# Nanobody substitutions against a cytidine deaminase

The target is cytidine deaminase from Roseimaritima, possibly a single domain of it.

Target sequence: MPAPQPSPPQLAELIDAALDARRRAYAPYSRFAVGAAIRTVGGQIFQGCNVENASSGVGICAERTAGVAAVAAGEQEWQAIAIALRGGGTPCGVCRQFLSEFAAELTVISVDAAAPEHPYRVFQLAELYPHGFTRRDLAPSATSATSPPGDPPRNRS

Starting nanobody, numbered sequentially along the chain: QVQLQESGGGLVQAGSSLRLACAATGSISSVSTMGWYRQAPGKQRGMVAIIARFGITSYADSVKGRFTISRDNAKNTVYLQMNSLKPEDTATYYCHAIVRTRLFNVLRSSDYWGQGTQVTVSS

Here is the predicted structure of the unmutated complex.
């Protein structure tokens, strides 16, 4: 069942948690700190921040940090995520795929951490990541039949 | 534990102003969101205004433009400036605080409420 959107108090709390988590980011190479906070369907909040590495492929984004914390605590159904960074922004493609595994309908809140009033925008994950790779794309009955010209390929394998 | 102490209520005429204050004491380093809720007789308690630690605010539609919430994080005190008061604003006003604590890999939230302070707006 789809989760209701956060109420105004819940939204404020979630944004605050993302801003708080951002303060703990480990971003010495890019100097670009990101914080994230996930609200589960049950109302718990899990925070995360980006953790960079000298080898850039080893780093982990704030969204995935928050998500793995939630899963490790046994929480796999998510209502919303707030993401706080300078200038605002939306998840990268890797993080969009990650989030889509756990929530078909996820409210995504993009927070400008640098502005004094912390303006924010609200998206649904499906707006940001339409036609994402899902477990249905792993089904054995999927065919390799040729699509009409112009159809996109499957976006992951 | 957190205790909330409200002040500033009273009886005023319509069109007047009041300023409510709520101070949080106790384990205050974990206080995240503070705000005001109100309840008139026979009504459900409803949000009036909230302010998060980092300044995000939200207001009930009925008070936008008339009420302003502010917060002194050093004192863990929240203020509600209520201008252009109407008889419909008559209610018991409750301070509310959300305390967040980190327990292992989860952020837990607990709600705390004040005793309430009466605001009565006469015609």
């Amino acid at each position: 069942m789809p989760a209701p959107q956060p109420s105004p108090p819940q939204l404020a709390e979630l944004i605050d948690a993302a801003l708080d988590a951002r303060r703990r980011a480990y971003a010495p190479y890019s100097r670009f700190a990101v914080g994230a906070a996930i609200r589960t369907v049950g109302g718990q909040i899990f925070q995360g921040c980006n953790v960079e590495n000298a080898s850039s492929g080893v780093g982990i984004c704030a969204e995935r940090t928050a998500g793995v914390a939630a899963v490790a605590a046994g929480e796999q159904e998510w209502q919303a995520i707030a993401i706080a960074l300078r200038g605002g922004g939306t998840p990268c493609g890797v993080c969009r795929q990650f989030l889509s595994e756990f929530a078909a309908e996820l409210t995504v809140i993009s927070v400008d951490a640098a502005a004094p009033e912390h303006p924010y925008r609200v998206f649904q994950l499906a707006e940001l990541y339409p036609h994402g790779f899902t477990r249905r794309d792993l089904a054995p009955s999927a065919t390799s039949a040729t699509s009409p010209p112009g159809d996109p390929p499957r976006n992951r394998s | 534990q957190v205790q909330l102490q409200e002040s500033g209520g009273g009886l005023v005429q319509a069109g007047s102003s009041l300023r409510l204050a709520c101070a949080a004491t106790g384990s205050i380093s974990s206080v995240s969101t503070m705000g005001w809720y109100r309840q008139a007789p026979g009504k459900q308690r409803g949000m009036v205004a909230i302010i998060a630690r980092f300044g995000i605010t939200s207001y009930a539609d009925s008070v936008k433009g008339r009420f302003t919430i502010s917060r002194d994080n050093a004192k863990n005190t929240v203020y509600l400036q209520m201008n252009s008061l109407k008889p419909e604003d008559t209610a018991t006003y409750y301070c509310h605080a959300i305390v967040r604590t980190r327990l292992f890999n989860v952020l837990r939230s607990s709600d705390y409420w004040g005793q309430g302070t009466q605001v009565t707006v006469s015609s």

All structures and outcomes here reflect a model's prediction of the interface rather than a laboratory measurement.

## Step 1: Ile50Trp, Ile56Asn, Ile98Tyr, Asn105Met

These four substitutions were predicted to be harmful, so the starting design remained the baseline. Trp50 in CDR2 and Tyr98 in CDR3 covered more of the target helix around Pro9, while Met105 found no stable partner. However, Ile56 had rested against the target's Ala12, Ile15 and His118, and Asn56 only grazed Tyr120. Losing that largely nonpolar packing may have outweighed the gains.

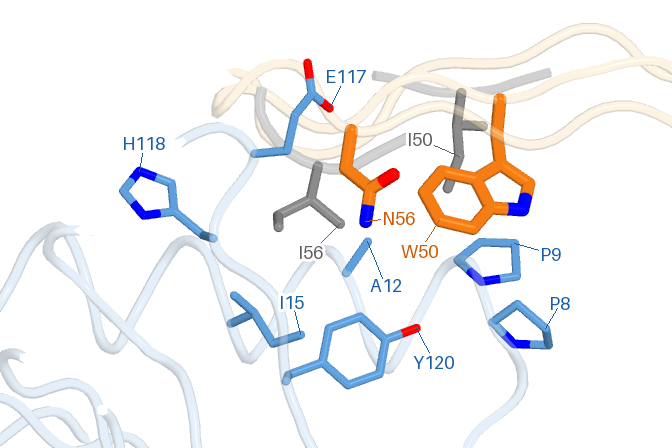
Ile50Trp and Ile56Asn near target Pro9, Ala12, Ile15 and His118, with old side chains gray, new ones orange and target residues blue. Throughout, dashed lines are the polar contacts of just the one model drawn; the text goes by what most predictions agree on, which may be fewer bonds.

## Step 2: Ile50Met, Arg53Val, Phe54Trp, Arg102Ser

Predicted affinity decreased sharply, and the set was dropped. In the baseline's CDR2, Arg53 formed salt bridges with the target's Asp16 and Asp20, and Phe54 lay against Asp16, Leu19, Asp20 and Arg23. Disturbing both may have been too much, but the variant could not be placed reliably, leaving the cause uncertain.

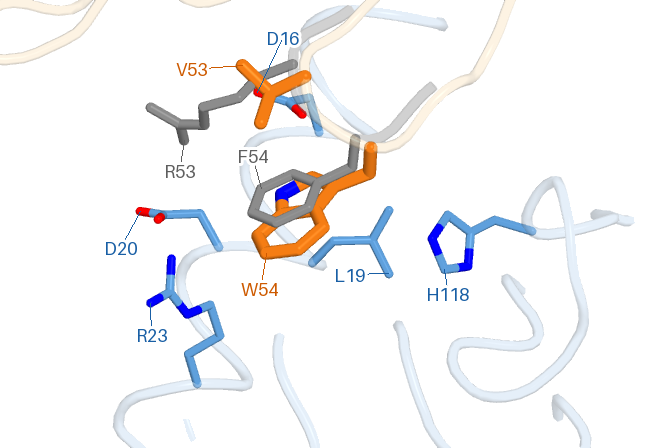
Phe54Trp and Arg53Val beside target Asp16, Leu19, Asp20 and Arg23.

## Step 3: Phe54Gly

This single substitution was predicted to diminish binding greatly and was not kept. No dependable binding mode emerged. Glycine removes the ring that covered the target helix around Leu19 and makes the loop more flexible, suggesting that Phe54 was an anchor.

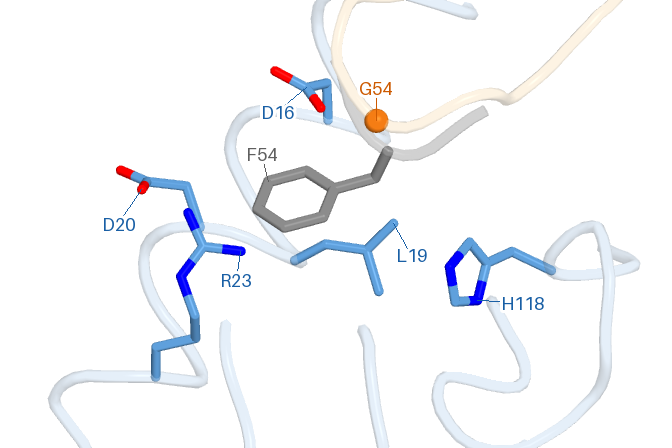
Phe54Gly beside target Asp16, Leu19, Asp20 and Arg23.

## Step 4: Phe54Trp, Leu107Phe

The pair was inferior by the score, and the baseline stood. Leu107 in CDR3 had lain against the target's Ile45 and Gln47, with a main-chain hydrogen bond to Ile45. Either larger side chain may have fitted poorly, but the modelled arrangement was too uncertain to tell.

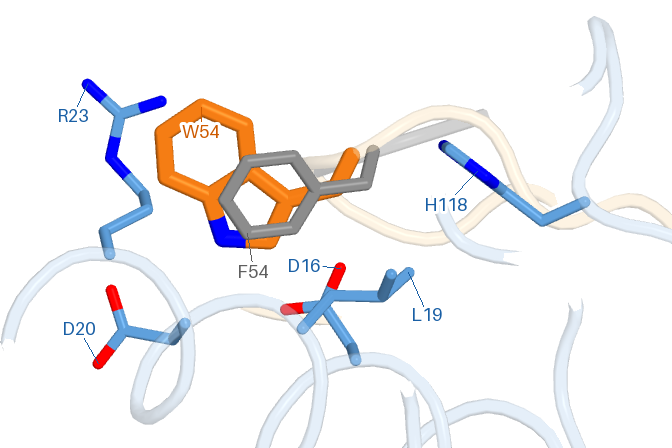
Phe54Trp with target Leu19, Asp20, Arg23 and His118.

## Step 5: Phe54Asn, Val106Ile

Predicted to be severely damaging, this pair was discarded. Again the nanobody's placement was unresolved. Val106 had contacted the target's Phe46, and isoleucine is a conservative replacement. The likelier cause was Asn54, which is small and polar and, like glycine, cannot supply a ring's broad surface.

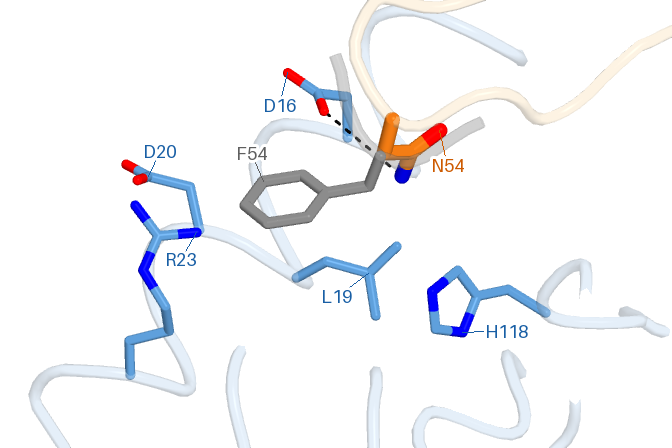
Phe54Asn near target Asp16, Leu19, Asp20 and Arg23.

## Step 6: Phe54Tyr, Ile56Val

Predicted affinity increased, and this became the baseline. Tyr54 retained the phenylalanine's packing and its hydrogen bonds to the backbone at target Asp16 and His118, and added a hydrogen bond to Asp20. Val56 still met the target's Ala12, Ile15 and His118. A hydroxyl on the same ring plausibly suited this acidic edge, although neither substitution was tested alone.

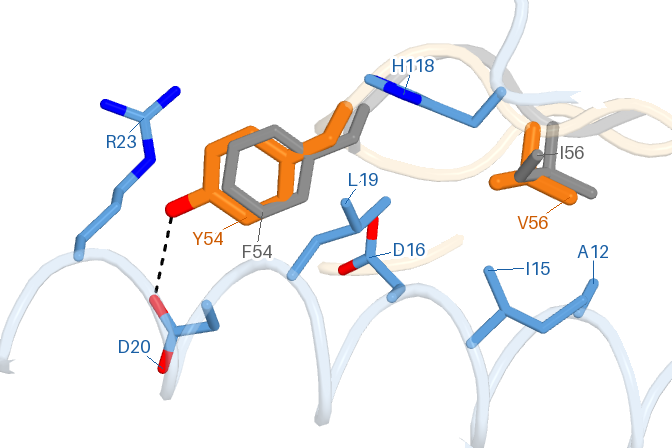
Phe54Tyr and Ile56Val with target Ala12, Ile15, Leu19 and Asp20.

## Step 7: Thr33Val

This CDR1 substitution was predicted to be helpful and was carried forward. Thr33 had only brushed the target's Glu13, whereas Val33 settled against both Ala12 and Glu13. Exchanging a hydroxyl for a methyl probably improved the nonpolar fit without adding bulk. The binder's Ser109 also gained a hydrogen bond to Glu13.

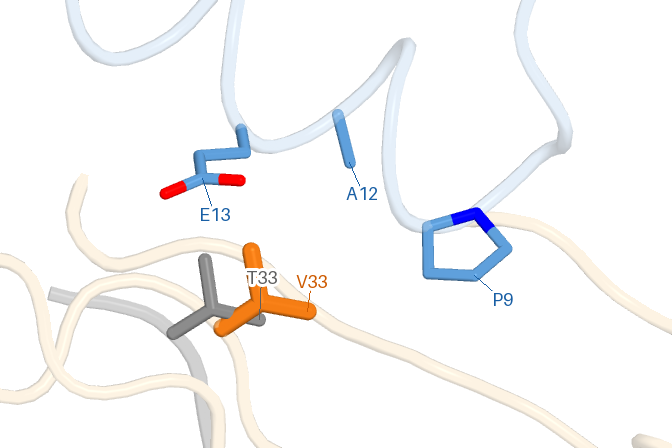
Thr33Val beside target Pro9, Ala12 and Glu13.

## Step 8: Ile50Tyr, Arg100Asp, Val106Asn, Ser109Arg

The combination was predicted to be very harmful and was not retained. Tyr50 hydrogen-bonded to the target's Pro8 backbone, and Asn106 to its Gln44. However, Arg100's salt bridge with target Asp16 gave way to an aspartate close to Glu13, and Arg109 paired with Glu13 but approached the target's Arg39. Repulsion between like charges may have overridden the new bonds.

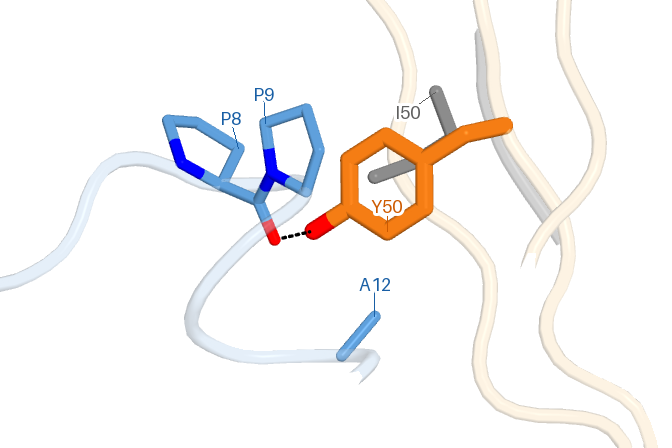
Ile50Tyr with target Pro8, Pro9 and Ala12.

## Step 9: Ile50Tyr, Arg53Glu, Gly55Ala, Ile98Arg

This set scored far below the baseline, which stayed in place. Tyr50 repeated its previous contacts, and Ala55 had no lasting partner. Glu53 brought negative charge next to the target's Asp16, while Arg98 formed a salt bridge with Glu13 but sat near Arg39. Repulsion was again plausible, though Tyr50, common to both sets, could also have contributed.

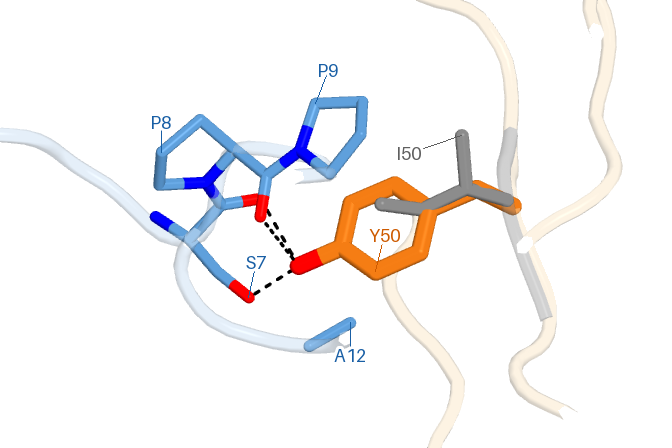
Ile50Tyr near target Ser7, Pro8, Pro9 and Ala12.

## Step 10: Ser32Val

The substitution was predicted to be harmless but brought no clear gain, so serine stayed. Ser32 in CDR1 had lightly touched the target's Glu13 and Asp16. Val32 pressed against Asp16, while the binder's Ala52 lost its contact there and Arg53 and Tyr54 lost backbone hydrogen bonds to it. The gain and losses may have cancelled.

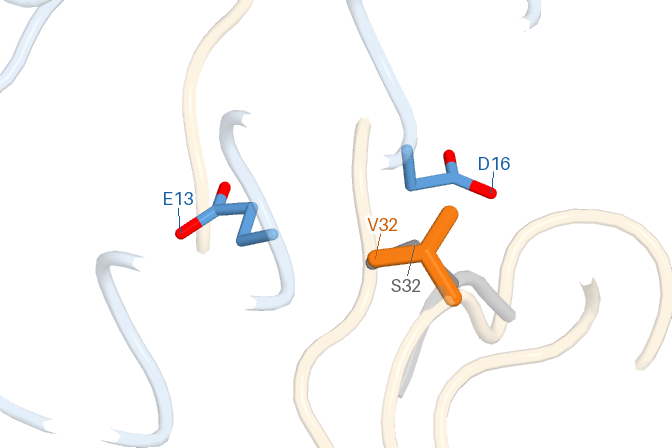
Ser32Val beside target Glu13 and Asp16.

## Step 11: Val56Asn

Asparagine was predicted to diminish binding, and valine was retained. Asn56 hydrogen-bonded to the target's Glu117 backbone but gave up Val56's packing on Ala12 and Ile15. The same Asp16 contacts disappeared as in step 10, where the score held, so the lost hydrophobic packing was the more likely explanation. This agreed with step 1.

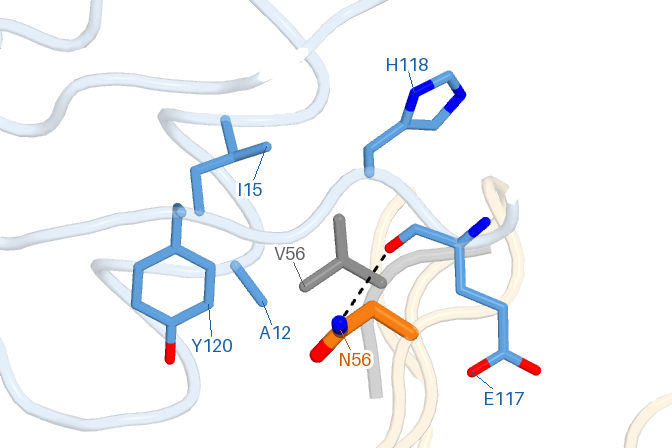
Val56Asn with target Ala12, Ile15 and Glu117.

## Step 12: Ala52Gly, Thr57Lys, Arg100His, Leu103Tyr

Together these were predicted to be advantageous, and all four entered the baseline. Thr57 had no consistent partner, but Lys57 reached from CDR2 to form a salt bridge with Glu117 in a target loop. His100 traded arginine's salt bridge with target Asp16 for a hydrogen bond and packing with Glu13. Gly52 hardly touched Asp16, which gained a hydrogen bond from the binder's Ser32, and Tyr103 made no sustained contact. The new polar interactions may explain the gain, but no one substitution could be credited.

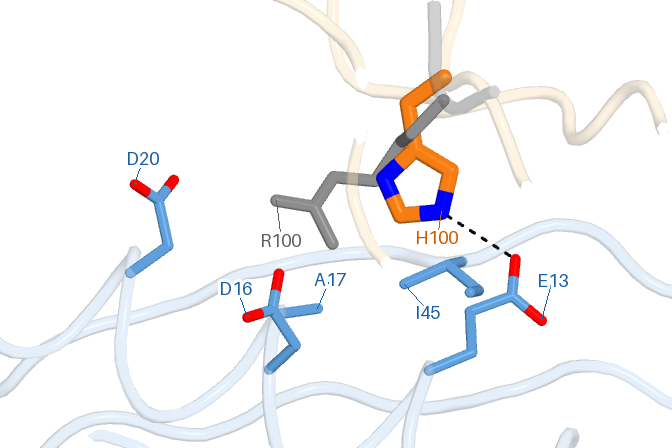
Arg100His among target Glu13, Asp16, Ala17 and Ile45.

## Step 13: Gly55Val, Ile98Leu

Predicted affinity decreased, and neither substitution was kept. Leu98 lay against the target's Glu13 as isoleucine had, and Val55 remained peripheral, but the binder's Arg53 lost its packing and salt bridge with Asp20. A branched residue replacing glycine may have strained CDR2, although the leucine could not be ruled out.

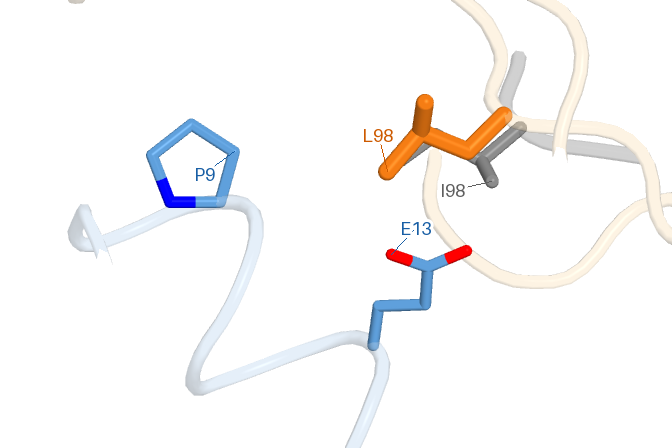
Ile98Leu beside target Pro9 and Glu13.

## Step 14: His100Tyr

Tyrosine was inferior by the score, so histidine remained. Tyr100 still leaned on the target's Glu13 but hydrogen-bonded to its backbone instead of its side chain. The binder also lost Ser32's bond to Asp16 and framework Met47's contact with Pro9. The longer side chain may have nudged the interface out of position.

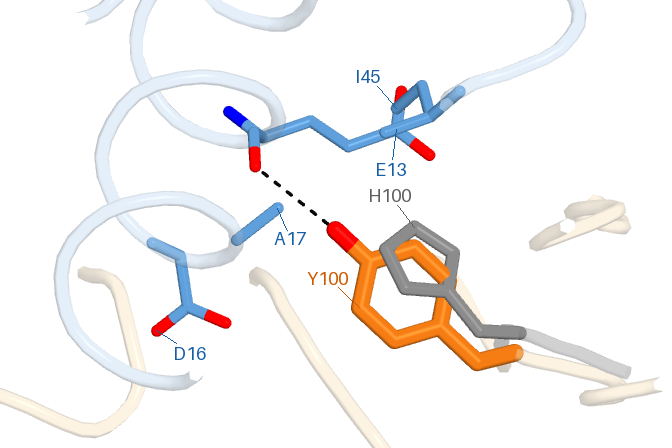
His100Tyr with target Glu13, Asp16, Ala17 and Ile45.

## Step 15: Arg53Ser, Asn105Ser, Leu107Ile, Ser109Gln

These were predicted to be tolerated, with about the same score, and the baseline was unchanged. Ser53 replaced arginine's two salt bridges with a hydrogen bond to the target's Asp16, and Tyr54 lost its bond to Asp20 and its contact with Arg23. Meanwhile, CDR3 engaged more of the target's strand region. Ser105 gained a main-chain bond with Gln47, Ile107 preserved leucine's contacts and added Ala17, and Gln109 left Glu13 for Gly43 and Ile45. These gains may have offset the losses in CDR2.

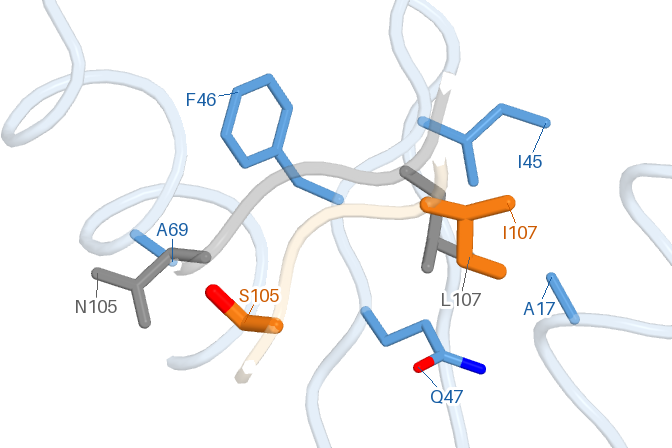
Leu107Ile and Asn105Ser with target Ala17, Ile45, Phe46 and Gln47.

## The resulting design

The best design came from step 12. It carried Thr33Val, Ala52Gly, Phe54Tyr, Ile56Val, Thr57Lys, Arg100His and Leu103Tyr, and was far superior to the start by the score, with a confidently modelled interface.

Final sequence: QVQLQESGGGLVQAGSSLRLACAATGSISSVSVMGWYRQAPGKQRGMVAIIGRYGVKSYADSVKGRFTISRDNAKNTVYLQMNSLKPEDTATYYCHAIVHTRYFNVLRSSDYWGQGTQVTVSS

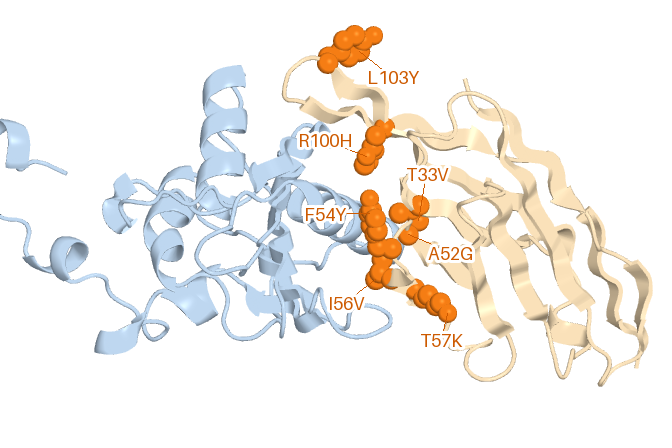
The final complex, with the target pale blue, the binder pale orange and side chains that differ from the start as orange spheres.

## What this target wants from a binder

The predictions favored a phenylalanine-sized ring at binder position 54, against the target helix at Asp16, Leu19, Asp20 and Arg23, with tyrosine in the best design. They also favored compact hydrophobic residues at 33 and 56, facing Ala12 and Ile15. In CDR3, Val106 on the target's Phe46 and leucine or isoleucine at 107 on Ile45 held the strand.

The target's acidic residues appeared to suit hydrogen-bond donors and well-placed positive charges: Ser32 at Asp16, Arg53 at Asp16 and Asp20, Lys57 at Glu117, and His100 and Ser109 at Glu13. Most of this evidence came from combined substitutions, and Arg53 was replaceable in one combination.

The clearest things to avoid were glycine at 54, asparagine at 56 and tyrosine at 100, each predicted to be harmful alone. Combined substitutions also argued against tryptophan or asparagine at 54, acidic residues at 53 or 100, larger aromatics at 50, and arginines at 98 or 109 that approach the target's Arg39.